Client: My target is a phosphoesterase from a Candidatus Lokiarchaeota archaeon, possibly just one domain of it. Its sequence is: MKTIILVIGDTHISSFKDLPKEILQKVKESNWVFHVGDYISPNIVGGFKQLKHDCFKGVYGNADPLAIRKLLPPKVLIEISDIRIGIIHPETGGPDTYLKKRVINEFRHDKVNLIAYGHSHEATIEWVDKTLLVNPGRGYIDEYSNIRSASIAIITIDKEIKAEIKEINH

My starting design is a 67-residue minibinder: QSFEEELEEFRRRTQRAYQEADDKYKAELEATGEEDEESYQRFRRDFLKLMRKMDAAEEELLARRKQ

This is the structural model for those sequences.
């Protein structure tokens, strides 16, 4: 059975209704939605939970207010189709190599096959040993800041794990 | 200006302050070319202090919406 996971982060929008239609369609089409942190508004968390229920897994990010940190954990460990998956928003940026080392270290005792993480706005997919690291990039568009595209990651679990970055343009 | 607009503006200012703190740390790392555990833990402690200040300010803003 094919399992589709949408990974999104950094959704700096005021209301869940402002989520780009293309992203919302992919949320509805996916089996699971992971949000890697930085929602800013609590109503974004509510929107994902209402739409996906238990198939939504979110972590808070370092830019999230207390109201969100009371709703979501700092990290998630979940198993889907025999794949152990960690979800985390690293506490600080630094160079990407340090971020990757930190997220791997956070799950060092959990035998994870995949880590979804946020914080850096650079969308990346990278194998490190036997662990796939996925950063979905920036999940919002802001014309005032000249941000004209957003990205998400799509993870497919079948006989093997595949991941791709999907760019969403305005 | 509505309360919802004030709260959203406050949260955006907070996000910018957190980004500025992170950007400052990134710049320091680029200048030295290296991150050690001591500087990371110092940044982390300073960031937690900033976060506590912003949490208290948000709670105060929420408490005033009754007026």
């Amino acid at each position: 059975m094919k399992t589709i996971i949408l990974v999104i982060g950094d959704t700096h929008i005021s209301s869940f209704k402002d989520l780009p239609k293309e992203i919302l369609q992919k949320v509805k089409e996916s089996n699971w939605v992971f949000h890697v942190g930085d929602y800013i508004s609590p109503n974004i968390v509510g929107g994902f939970k209402q739409l996906k229920h238990d198939c939504f897994k979110g972590v808070y990010g370092n830019a999230d207010p207390l109201a969100i940190r009371k709703l979501l954990p700092p990290k998630v460990l979940i198993e889907i189709s025999d794949i152990r998956i960690g979800i985390i928003h690293p506490e600080t940026g630094g160079p990407d190599t340090y971020l990757k080392k930190r997220v791997i270290n956070e799950f060092r005792h959990d035998k994870v096959n995949l880590i979804a993480y946020g914080h850096s706005h650079e969308a990346t997919i990278e194998w490190v040993d036997k662990t796939l690291l996925v950063n979905p990039g920036r999940g919002y568009i802001d014309e005032y800041s000249n941000i004209r595209s957003a990205s998400i990651a799509i993870i497919t679990i079948d006989k093997e794990i595949k991941a791709e970055i999907k760019e969403i343009n305005h | 200006q509505s309360f919802e607009e004030e709260l959203e503006e406050f949260r955006r200012r907070t996000q910018r302050a957190y980004q500025e703190a992170d950007d400052k740390y990134k710049a320091e790392l680029e200048a030295t070319g290296e991150e050690d555990e001591e500087s990371y833990q110092r940044f982390r402690r300073d960031f937690l202090k900033l976060m506590r200040k912003m949490d208290a300010a948000e709670e105060e803003l929420l408490a005033r919406r009754k007026q």

What is the site like?

Consultant: It is mostly loops, with some helical stretches, and mixes charged, polar and nonpolar residues. Your binder has two helices joined by a loop, and its starting placement on the target is uncertain. Every structure and outcome here comes from computation, not from measured affinities.

Client: Would you be able to tell me whether substituting D22F, F43Y and D55F damages the binder's interface with the target?

Consultant: Yes, binding likely suffers. This mutant trades acids for aromatic rings on both helices and adds a hydroxyl at position 43. Neither version docks reliably, so I cannot blame a particular contact or substitution.

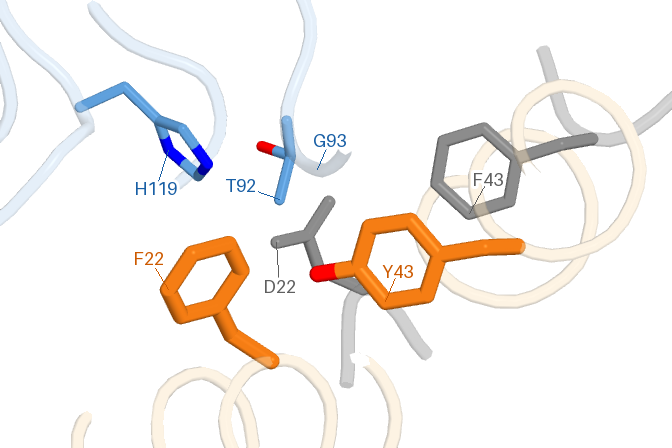
D22F and F43Y near target Thr92, Gly93 and His119, with old side chains gray, new ones orange and target residues blue. Each close-up shows one of several predicted models, with close polar atoms joined by dashes; the description keeps to bonds found in a majority of the models.

Client: Does D55G favour binding or disfavour it?

Consultant: The prediction disfavours it. Glycine removes an acidic side chain from helix 2 and may loosen the helix, but with both placements uncertain, that is only an inference.

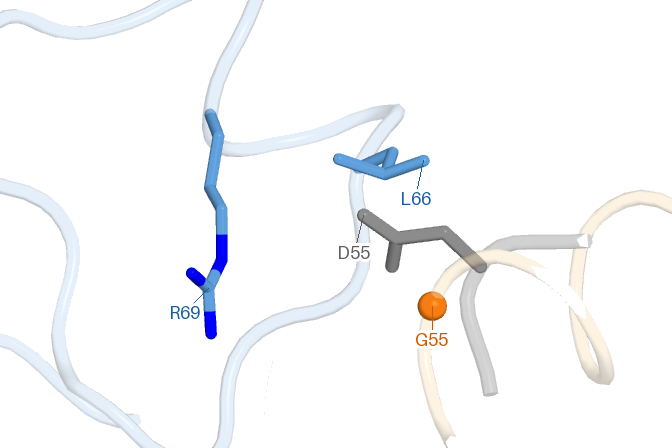
D55G with target Leu66 and Arg69.

Client: I'm curious whether S39G leaves the target bound more firmly than the best design so far does.

Consultant: No, just as firmly, by prediction. Losing this small polar side chain from helix 2 leaves the docking unresolved, and we keep the starting design.

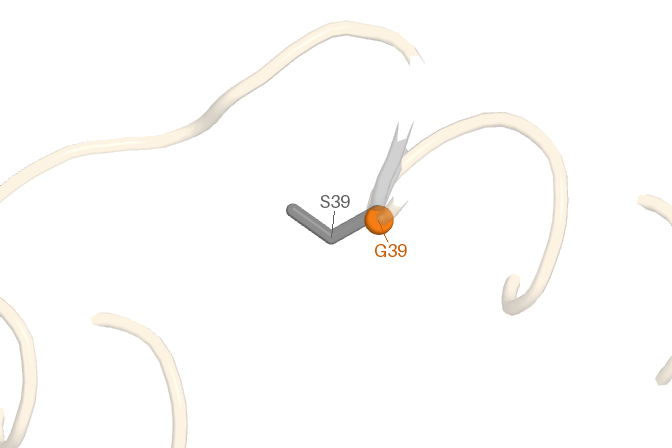
S39G, with the old binder laid onto the new pose and no target residue close enough to draw.

Client: What is the expected binding outcome of M51E?

Consultant: Likely impaired relative to the best design so far. A flexible, nonpolar side chain on helix 2 becomes an acid. Neither model gives dependable contacts to explain the decline.

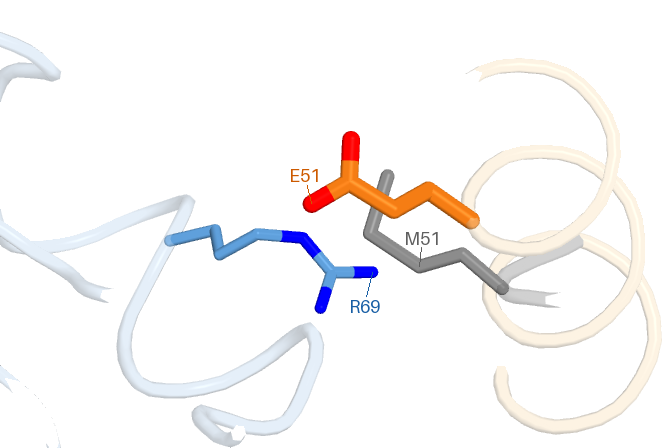
M51E with target Arg69.

Client: Is binding diminished in the E59T mutant?

Consultant: No, it is predicted to be undiminished. Threonine, on helix 2, grazes target Leu66, whereas Glu59 has no trustworthy placement. That faint contact brings no gain, so glutamate stays.

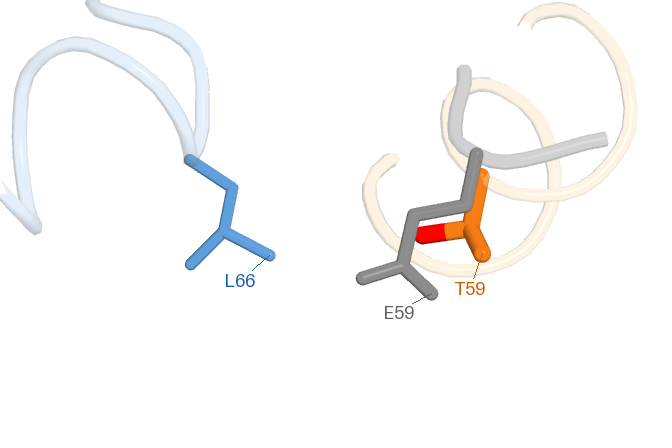
E59T with target Leu66.

Client: Does Q19E represent an improvement?

Consultant: No, modelled binding is neither better nor worse. It adds a negative charge to helix 1 with little change in shape, and the binder's position stays uncertain.

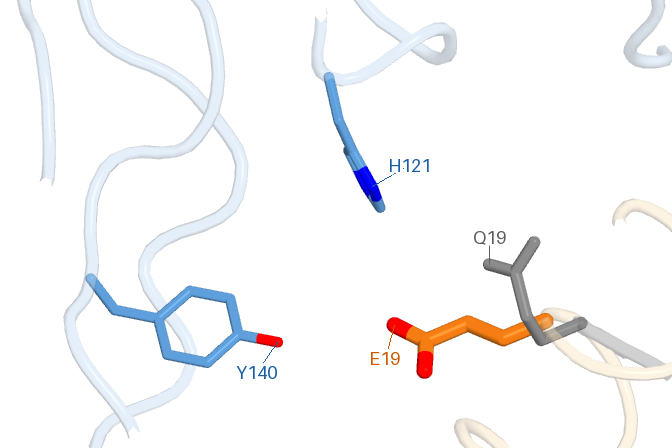
Q19E with target His121 and Tyr140.

Client: Does Q15E damage the interface?

Consultant: No, binding likely holds. This is the same amide-to-acid exchange a turn earlier on helix 1, and neither side chain yields a settled complex. The starting design remains the best design so far.

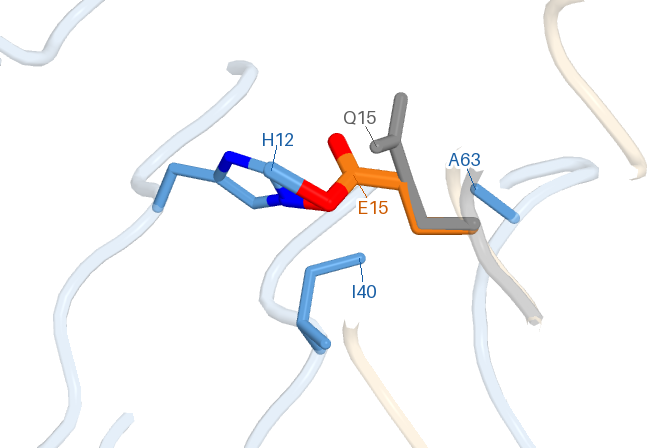
Q15E with target His12, Ile40 and Ala63.

Client: Is Q15F favourable or unfavourable for binding?

Consultant: Favourable, the prediction says. The previously uncertain binder now has a defined placement, with Phe15 resting against target His12, Ile40 and Ala63. I infer that this largely nonpolar patch suits an aromatic ring better than polar glutamine or glutamate. We carry Q15F forward.

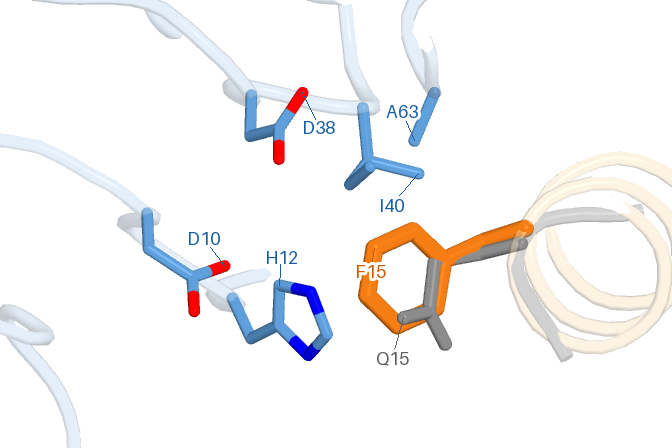
Q15F with target Asp10, His12, Asp38, Ile40 and Ala63.

Client: With R12M, L29E and D55Q added, is the target held more firmly than by the best design so far?

Consultant: No, less firmly, according to the model. Beforehand, binder Arg12 brushes target Ser14, Leu29 lies against target Tyr98, and Asp55 forms a salt bridge with target Arg69. The mutant no longer docks reliably. Neutralising Asp55 or putting charge beside the tyrosine ring could each be costly, but their effects cannot be separated.

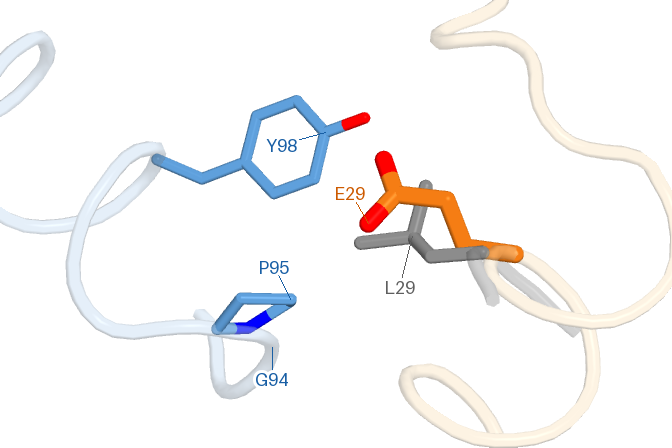
L29E with target Gly94, Pro95 and Tyr98, the mutant laid onto the earlier design's pose.

Client: What outcome do you expect for E8R, E34D and E59D together?

Consultant: Binding is likely impaired. On helix 1, Glu8 hydrogen-bonds to target Ser14; in the loop, Glu34 skims target Tyr98; on helix 2, Glu59 leans on target Leu66. With one charge reversed and the other acids shortened, the placement becomes uncertain. Losing the serine hydrogen bond is a possible cause, though nothing isolates it.

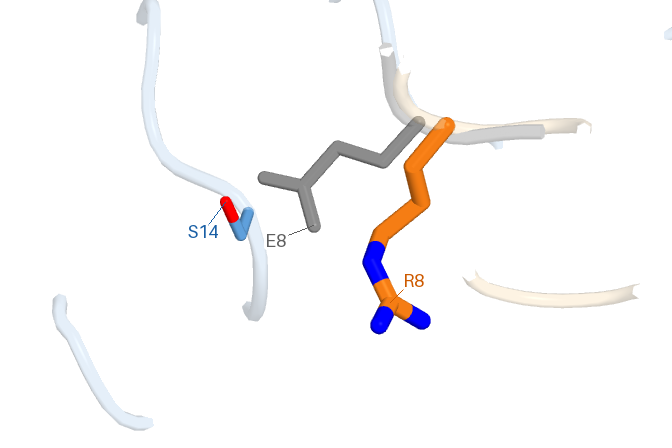
E8R with target Ser14.

Client: Does E59M diminish binding?

Consultant: No, predicted binding is undiminished. Methionine sits against target Leu66 just as glutamate does. Since threonine is also tolerated in the starting design, this contact seems not to need a charge, and extra hydrophobicity buys nothing. Glu59 stays.

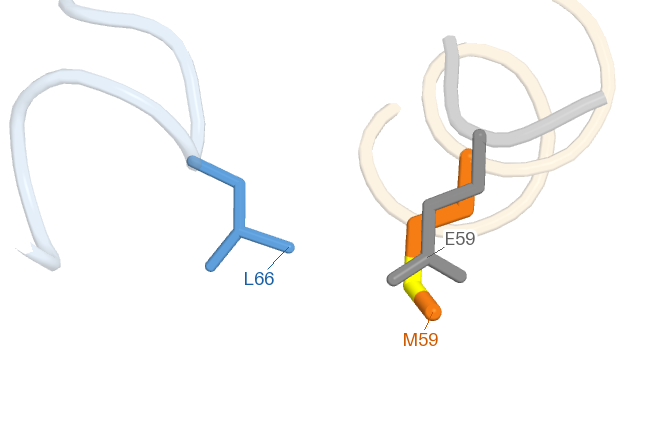
E59M with target Leu66.

Client: Is the R11P, R12K and K26Y mutant an improvement?

Consultant: No, a predicted regression. All these positions are on helix 1. Arg11 packs against target Pro42 and Pro65, while Arg12 lightly touches target Ser14 and Lys26 grazes target Gly94 and Pro95. The mutant loses its defined placement. Proline disrupts helices, making R11P a natural suspect, but the other substitutions may contribute.

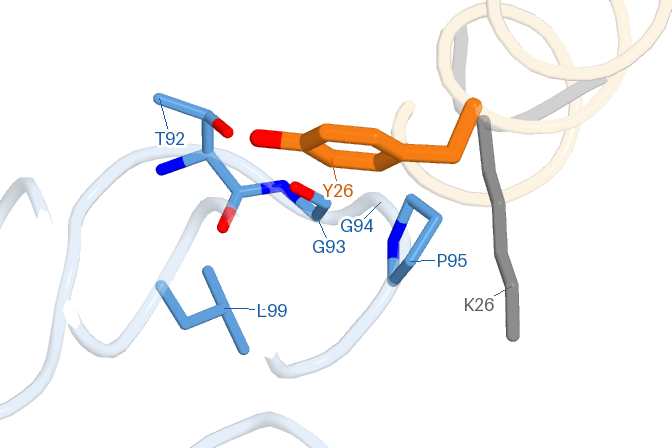
K26Y with target Thr92, Gly93, Gly94, Pro95 and Leu99, the mutant laid onto the earlier design's pose.

Client: Can you tell me whether M51R damages the interface?

Consultant: No, it likely benefits binding. On helix 2, Met51 lies against target Arg69. Arginine keeps that packing but brings positive charges close together, so the contacts do not explain the gain. Glutamate, the apparently complementary choice, fares worse in the starting design, so simple charge matching is a poor guide here. M51R joins Q15F in the best design so far.

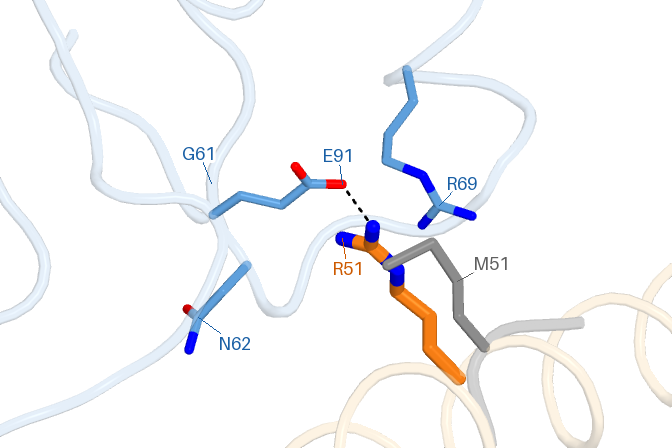
M51R with target Gly61, Asn62, Arg69 and Glu91.

Client: Does E58R favour binding or disfavour it?

Consultant: It is computed to disfavour it. Glu58 on helix 2 only brushes target Pro65, and arginine presses against it more fully. However, binder Arg11 leaves target Pro42 and Pro65 for target Ile40. The new arginine may crowd or repel Arg11, costing more than it adds.

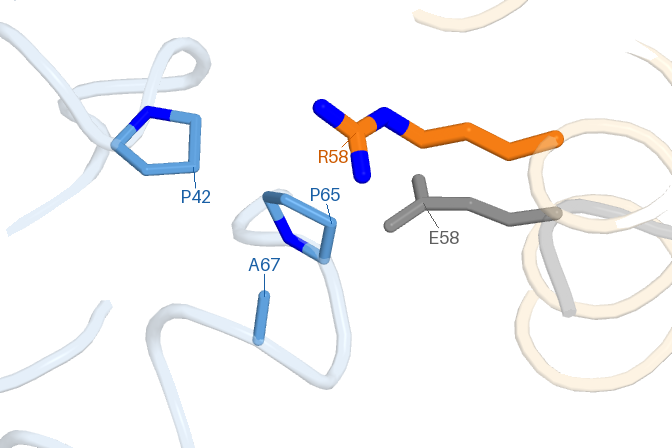
E58R with target Pro42, Pro65 and Ala67.

Client: I'd appreciate your insight on R11Y, K26I and L62I. Is the target bound more firmly?

Consultant: Yes, more firmly, in the prediction. Tyr11 takes over arginine's contacts with target Pro42 and Pro65, and aromatic rings generally pack well with prolines. Ile26 covers target Gly93 as well as the Gly94 that lysine meets, plausibly fitting the exposed backbone. Position 62, on helix 2, makes no lasting contact either way.

Elsewhere, binder Asp55 gains packing with target Leu66, while binder Glu58 settles against target Pro65 and hydrogen-bonds to the Leu66 backbone. No substitution can take sole credit, and we carry all three forward.

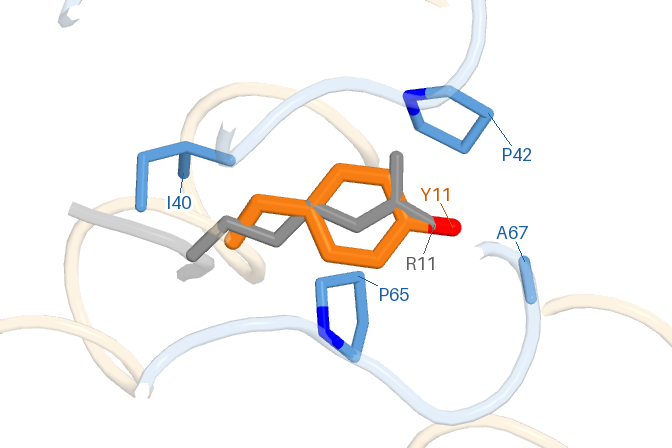
R11Y with target Ile40, Pro42, Pro65 and Ala67.

Client: Give me the expected outcome of L29V, S39Q and F43G.

Consultant: Likely comparable to the best design so far. Val29 keeps leucine's contact with target Tyr98 and adds target Pro95. Position 39 has no persistent contact before or after. Glycine nearly loses the packing Phe43 has with target Thr92, and binder Arg12 loses a hydrogen bond to target Ser14. Gains and losses may cancel, or these contacts may matter little. We leave this set behind.

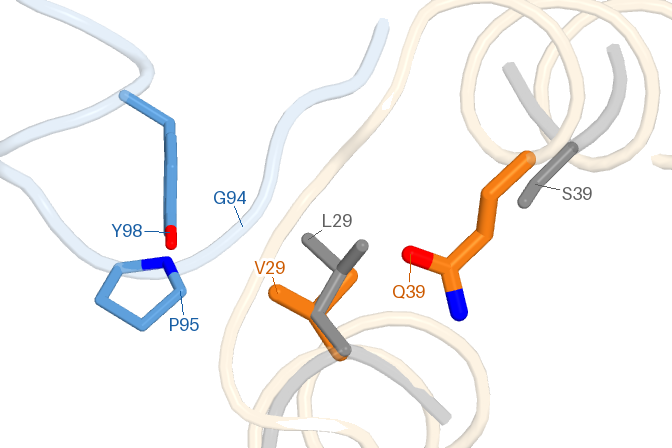
L29V and S39Q with target Gly94, Pro95 and Tyr98.

Client: Is binding diminished by R64K?

Consultant: No, it is expected to be undiminished. The substitution keeps a positive charge late in helix 2, where neither side chain steadily engages the target. Arg64 stays.

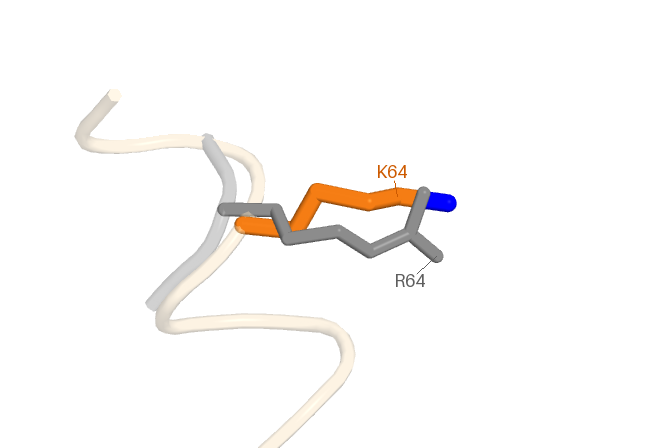
R64K, with no target residue close enough to draw.

Client: Does E34G improve binding?

Consultant: No, predicted binding is neither better nor worse. Either loop residue only grazes target Tyr98, suggesting the acid contributes little. Binder Phe43 picks up a contact with target Glu91 without evident benefit, so Glu34 stays.

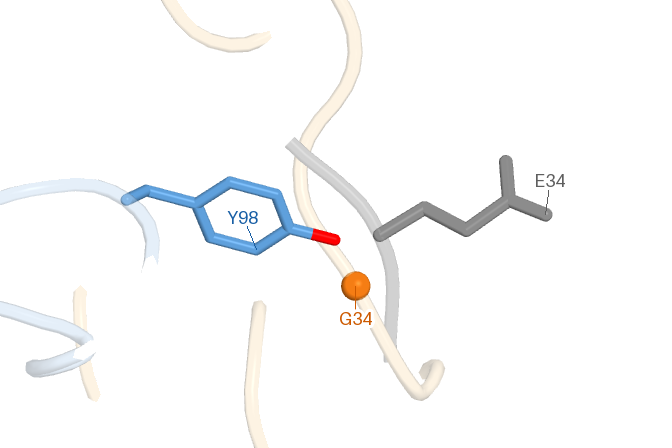
E34G with target Tyr98.

Client: Which design is best overall?

Consultant: The one carrying R11Y, Q15F, K26I, M51R and L62I. Its predicted binding is far better than the starting design's, and its modelled interface is well defined. Its sequence is: QSFEEELEEFYRRTFRAYQEADDKYIAELEATGEEDEESYQRFRRDFLKLRRKMDAAEEELIARRKQ

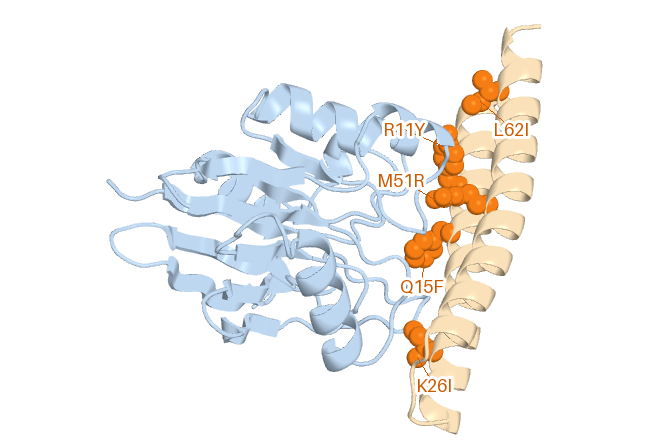
The whole final complex, with the target pale blue, the binder pale orange and side chains that differ from the start as orange spheres.

Client: So what does this target want from a binder?

Consultant: The predictions favour nonpolar packing along helix 1. The clearest case is aromatic Phe15 against target His12, Ile40 and Ala63. Tyr11 on target Pro42 and Pro65, and Ile26 over target Gly93 and Gly94, are supported as part of a group. Binder Tyr18 also meets target Ala63, and a nonpolar residue at 29 meets target Tyr98. On helix 2, the predictions favour arginine at 51 despite neighbouring target Arg69.

Polar partners complete the modelled interface, though most are not tested alone. Binder Asp55 pairs with target Arg69, Glu35 with target Arg102, and Arg44 with target Glu91. Binder Glu58 hydrogen-bonds to the backbone of target Leu66 and Ala67, Asp22 to target Gly93 and His119, and Glu8 and Arg12 to target Ser14. Binder Tyr40 and Phe43 add packing on target Thr92, and Phe47 on target Asn62.

Binder positions 34, 39, 59 and 64 appear tolerant of change. The predictions argue against glutamate at 51, glycine at 55 and arginine at 58 and, less conclusively, against proline in helix 1 or replacing several polar contacts at once.